# Side-chain replacements in a minibinder against segregation and condensation protein B

The target is segregation and condensation protein B from unclassified Candidatus Omnitrophota.

Target sequence: MDVKSILESLLFVNEKPISIAELSEVIELDKKDIARALEEMAQEYKGRSSGVCIVRVAGGYQMFSHPDNEIWVKKMYRQKNKQKLSSASLETLSIIAYKQPITKMEIEAIRGVNIDGVMKHLLKLGLIKTAGRKEVIGRPFLYITTRKFLEYFGLNSIKDLPNLEEFSGFDDLNAGHKDDGNTVIREEG

Starting binder: MSRRDRRRRRRRRRRRERRALEFLVEFLRELEDLAELFAHFGGRFRRSPDFPEDILDEVLARFAAQ

Structure prediction before any mutation:
């Protein structure tokens, strides 16, 4: 029985961390022997500058691509055909994210083109929604980004968007949002 | 203030607004690319612990080089 070979296969096929307790149950080996083998494997990967690493996370172990190679993985993936938003959709979405709450006419004024098709597409995807009406003649709908917008871009909060006031002198991007809730003291690690 | 000065100020403001929008588009595109990478590899891809600030810094550096 080659314990390291078995552990490597189990870590490779699992997309989530797996605990020593789970590995011990599967392999029917003592937890100390498994922990020692995992630590040795992690050092062996480091020692040969492997493109993968074994890391302890969330109370378990997981195999990852080495983070130093992120740029290469991203580069390869950029060359592949993907289901991406069109440039027109992304520009329109960016305007909404930046200036929300905003009307369709206001977006068109910035884009300089008709955006009916793009708006329909973004609404269908659930990346934007209506948020009441503007108090002007005609009372047009106001549009905002959604929780699905945050999920699509991997963000935790609309506050994760850059503060463009410092970059460009624009007004606060979160005009329809309350002020910041908490100040978090960052601990240097 | 002259009419010439007011037109100059409006043109500078419009240029800054255009640059800010271009910046946000690039930032969101980079996030989209990374999110698709996660979807493709599941949990096997390890994102920088500095996300999303590292993406912000990368895009800022590109715009500074223009």
């Amino acid at each position: 029985m080659d314990v390291k070979s078995i552990l490597e296969s189990l870590l490779f096929v699992n997309e989530k961390p797996i605990s020593i307790a789970e590995l011990s149950e599967v392999i029917e080996l003592d937890k100390k022997d498994i922990a020692r083998a995992l630590e040795e494997m992690a050092q062996e990967y480091k020692g040969r500058s492997s493109g993968v690493c074994i890391v302890r996370v969330a109370g378990g172990y997981q195999m990852f691509s080495h983070p130093d190679n992120e740029i290469w993985v991203k580069k390869m993936y950029r060359q592949k055909n993907k289901q991406k938003l069109s440039s027109a959709s992304l520009e329109t979405l960016s305007i909404i994210a930046y200036k929300q709450p905003i009307t369709k006419m206001e977006i068109e004024a910035i884009r300089g083109v008709n955006i009916d098709g793009v708006m329909k597409h973004l609404l269908k995807l659930g990346l934007i929604k209506t948020a009441g009406r503007k108090e002007v003649i005609g009372r047009p709908f106001l549009y905002i980004t959604t929780r699905k917008f945050l999920e699509y871009f991997g963000l935790n909060s609309i506050k994760d968007l850059p503060n463009l006031e410092e970059f460009s002198g624009f007004d606060d991007l979160n005009a329809g949002h309350k002020d910041d809730g908490n100040t978090v003291i960052r601990e240097e690690g | 203030m002259s009419r010439r000065d007011r037109r100059r100020r409006r043109r500078r403001r419009r240029r800054r607004e255009r640059r800010a929008l271009e910046f946000l588009v690039e930032f969101l595109r980079e996030l989209e690319d990374l999110a698709e990478l996660f979807a493709h590899f599941g949990g096997r891809f390890r994102r920088s612990p500095d996300f999303p600030e590292d993406i912000l810094d990368e895009v800022l550096a590109r715009f500074a080089a223009q």

All structures and binding outcomes described here are computational predictions, not experimental measurements.

## 1. R44->K, F45->Y

In the binder's loop, R44 hydrogen-bonds to the target backbone at F12 and S65, and F45 rests against target E70 and V73. Predicted binding is essentially unchanged, so the starting design remains the baseline. K44 adds a hydrogen bond to the target's N14 backbone and Y45 to its E70, without evident benefit.

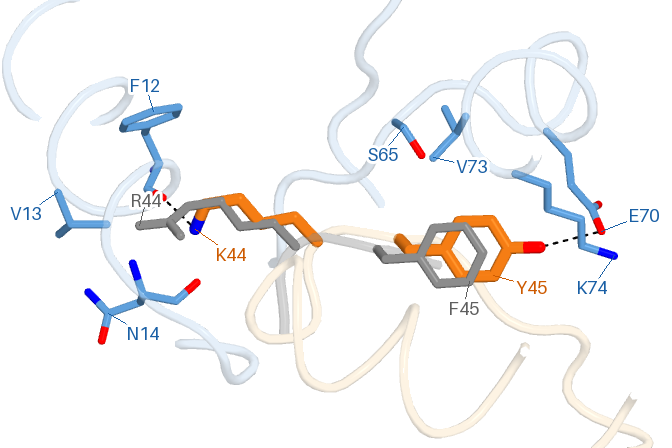
R44->K and F45->Y (old side chains gray, new orange) with target residues including F12, N14 and E70 (blue). Each close-up shows one of several predicted models, with close polar atoms joined by dashes; only those that persist from model to model count as bonds in the text.

## 2. V25->A, R46->P

V25, in the binder's first helix, touches target L90 and E91; loop residue R46 touches target V55, F64 and P67. The variant is a poorer predicted binder. A25 keeps the same partners, P46 lies along target F64 to P67, and the binder shifts. Either replacement could be responsible.

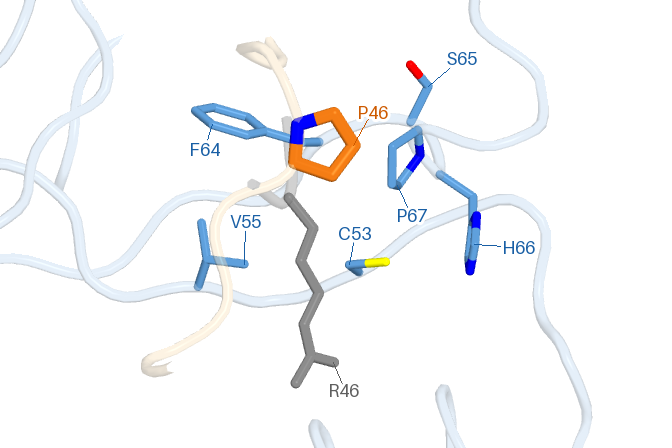
R46->P near target V55, F64 and P67.

## 3. F41->W, R44->W

Binder F41 contacts target V73 and Y77, while R44 bonds to the target backbone. Together the tryptophans are computed to be unfavorable. W41 retains only target Y77, W44 finds no stable partner, and the binder moves, suggesting that the bulky rings are hard to accommodate.

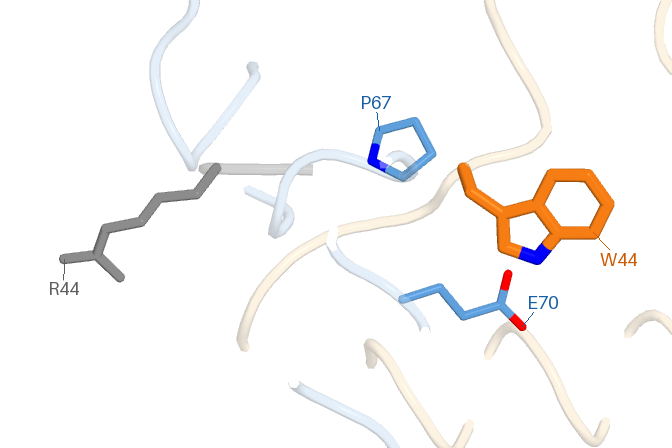
R44->W near target P67 and E70, with the old binder superimposed on the new pose.

## 4. E32->N, P52->T

Binder E32 hydrogen-bonds to target Y152 and the L85 backbone, lying against K84 and F153. P52, in the binder's second helix, touches target L155. The result is a predicted loss. N32 keeps only the Y152 bond, perhaps being too short to bridge the site, and T52 merely grazes the target.

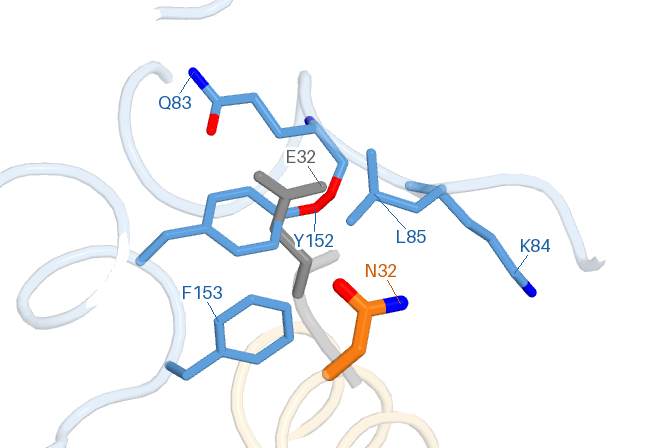
E32->N among target K84, L85, Y152 and F153.

## 5. E32->K, I55->V

Binder E32 links target L85 and Y152, whereas I55 has no persistent target contact. This variant comes out behind in the prediction. K32 lies against target L85, Y152 and F153 without hydrogen bonding. Lysine cannot accept hydrogen bonds as a carboxylate does, a plausible cause, although V55 could also matter.

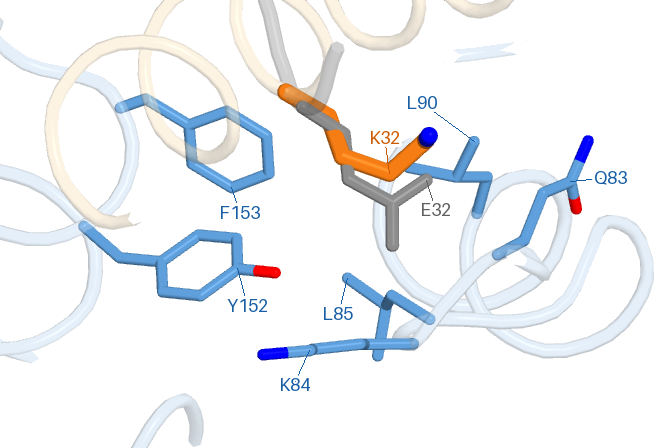
E32->K beside target L85, Y152 and F153.

## 6. R16->Q, L24->V, E30->Q, A35->I

Binder R16 bonds to the target's S168 backbone, and L24 contacts target S94, Y98 and P162. Binder E30 forms a salt bridge with target K74, and A35 grazes target Y152. The prediction is about level with the baseline. The hydrogen bond and salt bridge disappear, but Q16 meets target F170, V24 retains target S94 and Y98, and I35 reaches target F153 and G154. Gains and losses may cancel.

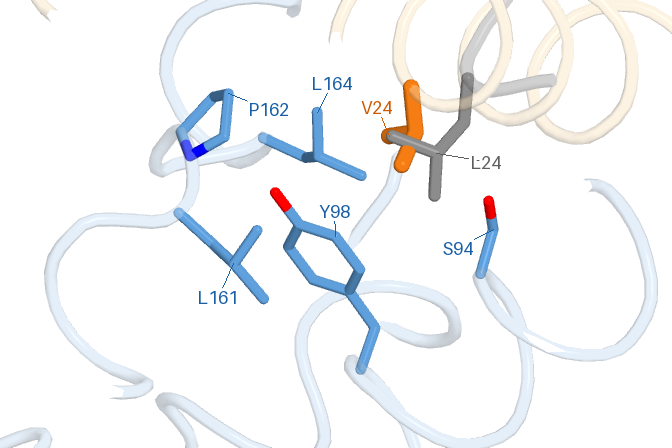
L24->V near target S94, Y98, P162 and L164.

## 7. R29->M, D54->R

Binder R29 bonds to the target's L85 backbone and touches its L90; binder D54 sits near the like-charged target E70. The pair is computed to be neutral. R54 forms a salt bridge with E70, possibly offsetting the backbone bond that M29 gives up. The starting design is still the baseline.

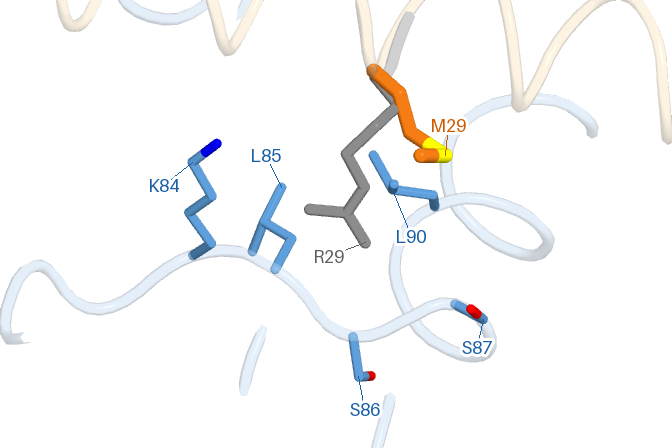
R29->M beside target L85 and L90.

## 8. L21->I, R44->K

Binder L21 rests on target I95, and R44 bonds to the backbone of target F12 and S65. These replacements are predicted to boost binding, and both enter the baseline. I21 keeps its partner, K44 adds a backbone-mediated bond to S65, and binder E17 and R19 gain contacts. Because K44 also appears in the neutral variant 1, I21 or the combination may be responsible.

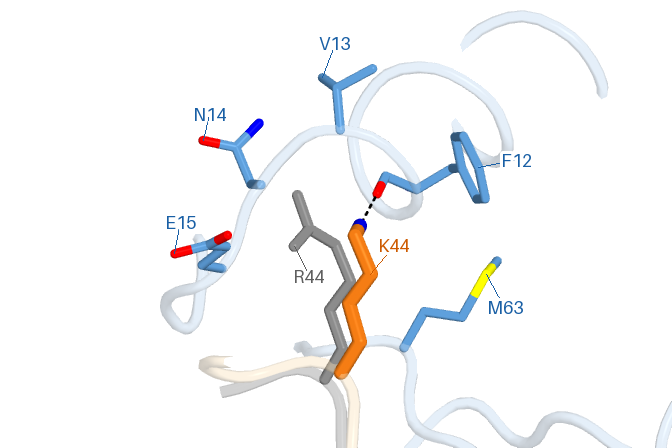
R44->K alongside target F12, V13 and N14.

## 9. E32->R, H40->Y

Binder E32 bonds to target L85 and Y152, and H40 leans on target Y77. The prediction places this variant behind the new baseline. Y40 keeps its partner, while R32 bonds to the Y152 backbone instead. Neither R32 nor binder R29 now bonds to L85, again suggesting that this anchor matters.

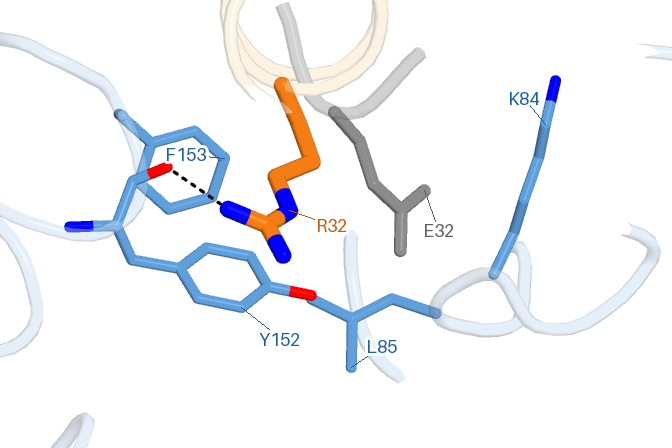
E32->R among target K84, L85, Y152 and F153.

## 10. F41->V, L56->F

Binder F41 touches target V73 and Y77, and L56 touches target P162 and F167. Predicted binding holds about steady, and neither replacement is kept. V41 loses target V73, while F56 keeps the same partners. Position 41 apparently needs no aromatic ring.

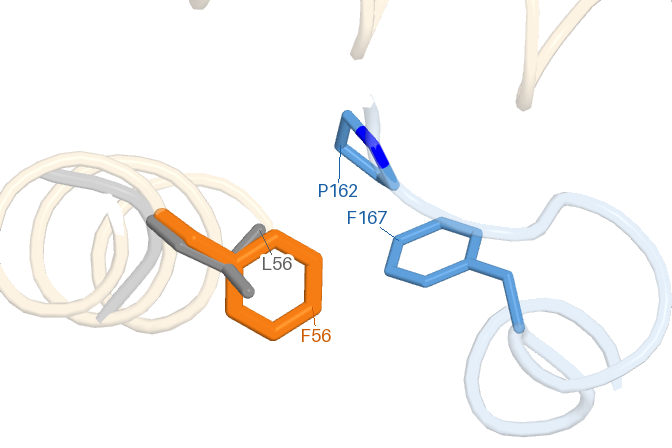
L56->F beside target P162 and F167.

## 11. F23->L, L31->I

Binder F23 covers target P162, L164 and F167; binder L31 meets target F153 and L155. The changes are predicted to diminish binding. I31 preserves its contacts, but L23 reaches only F167. Reduced coverage of this hydrophobic patch is the likelier cause, though it is not isolated.

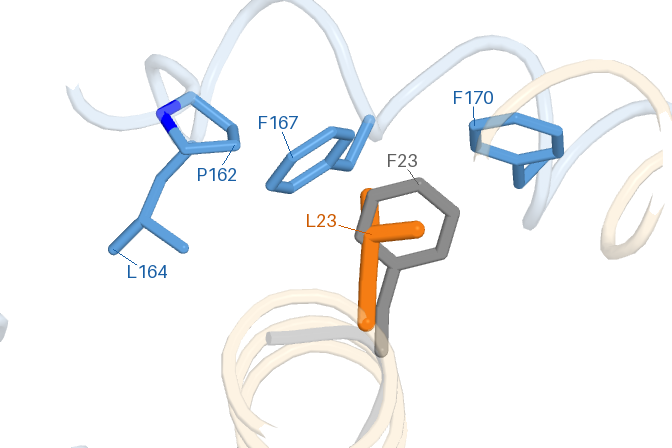
F23->L near target P162, L164 and F167.

## 12. R8->D, L24->A, E36->L, G43->L

Binder R8 has no lasting target contact, while L24 sits among target S94, Y98, P162 and L164. Binder E36 touches target Y77, and the G43 backbone bonds to target Q62. This combination is a poorer predicted binder. D8 stays unengaged, A24 retains only Y98, L36 moves to target N81 and K84, and L43 loses the Q62 bond. Thinner packing at position 24 or loss of the loop's flexible glycine could explain it.

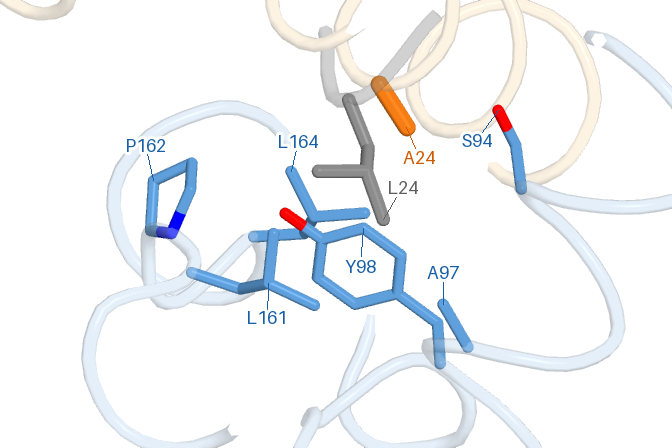
L24->A among target S94, Y98, P162 and L164.

## 13. F27->N, L56->E

Binder F27 lies against target L161 and P162, and L56 against target P162 and F167. The predicted loss is large. N27 touches only P162, E56 disengages, and the binder shifts, with its L24 and L60 also losing contacts. Polar side chains probably suit this nonpolar surface badly, since burying them sheds water without compensating bonds.

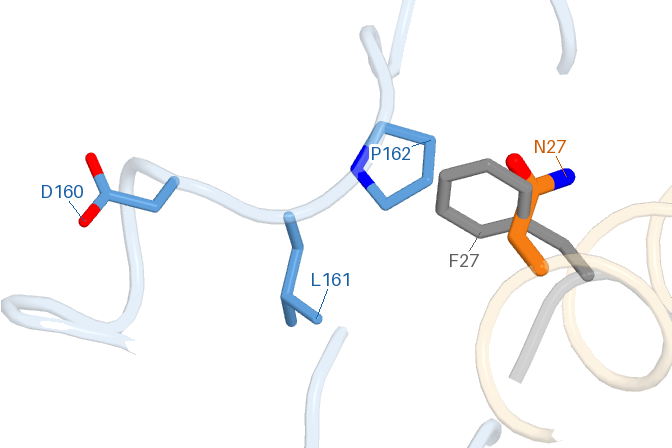
F27->N beside target D160, L161 and P162.

## 14. H40->D, F41->A

At the end of the binder's first helix, H40 touches target Y77, and F41 touches target V73 and Y77. The variant comes out ahead in the prediction and becomes the baseline. Both smaller residues still meet Y77 and nothing new forms, so the contacts do not explain the result.

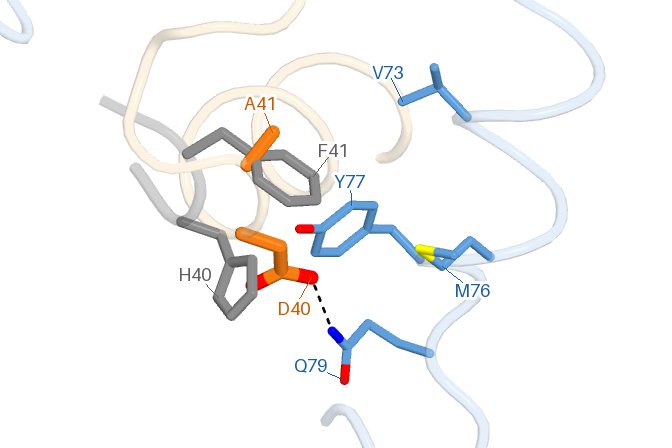
H40->D and F41->A near target V73 and Y77.

## 15. A35->M, E36->L, A39->R, R46->P

Binder A35 grazes target Y152, E36 touches target K82, A39 has no stable partner, and R46 contacts target V55, F64 and P67. The set yields a predicted gain and is retained. M35 reaches target F153 and G154, L36 meets target N81, R39 hydrogen-bonds to target Q83, and P46 keeps target F64. The added helix contacts may account for this, but L36 and P46 also occur in unfavorable variants, and no replacement can be credited alone.

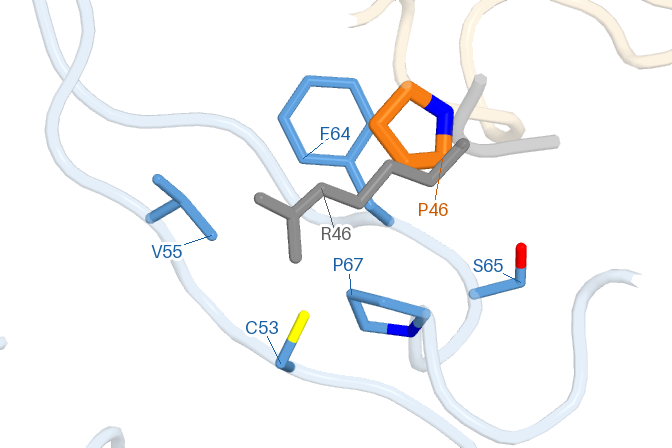
R46->P beside target V55, F64, S65 and P67.

## Final design and predicted preferences

Variant 15 is the best design overall and a far better predicted binder than the start, with a confidently modelled interface. It carries L21->I, A35->M, E36->L, A39->R, H40->D, F41->A, R44->K and R46->P.

Final binder: MSRRDRRRRRRRRRRRERRAIEFLVEFLRELEDLMLLFRDAGGKFPRSPDFPEDILDEVLARFAAQ

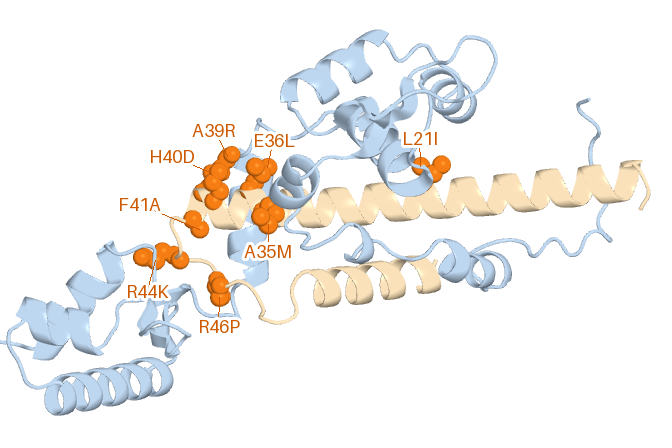
The final complex, with the target pale blue, the binder pale orange and the replaced side chains as orange spheres.

The predictions favor a hydrophobic binder face: F23, L24, F27 and L56 over the target patch around Y98, L161, P162 and F167, and L28, L31 and M35 around target F153. They also favor polar anchors, especially glutamate at binder position 32, bridging target L85 and Y152. In the binder's loop, G43 bonds to target Q62, and lysine or arginine at 44 bonds to the target backbone. A small residue suffices at 41.

The changes to avoid, each inferred from combined replacements, are polar residues at binder positions 27 and 56 above all, then asparagine or a positive charge at 32, leucine at 23 or 43, alanine at 24, and tryptophans at 41 and 44.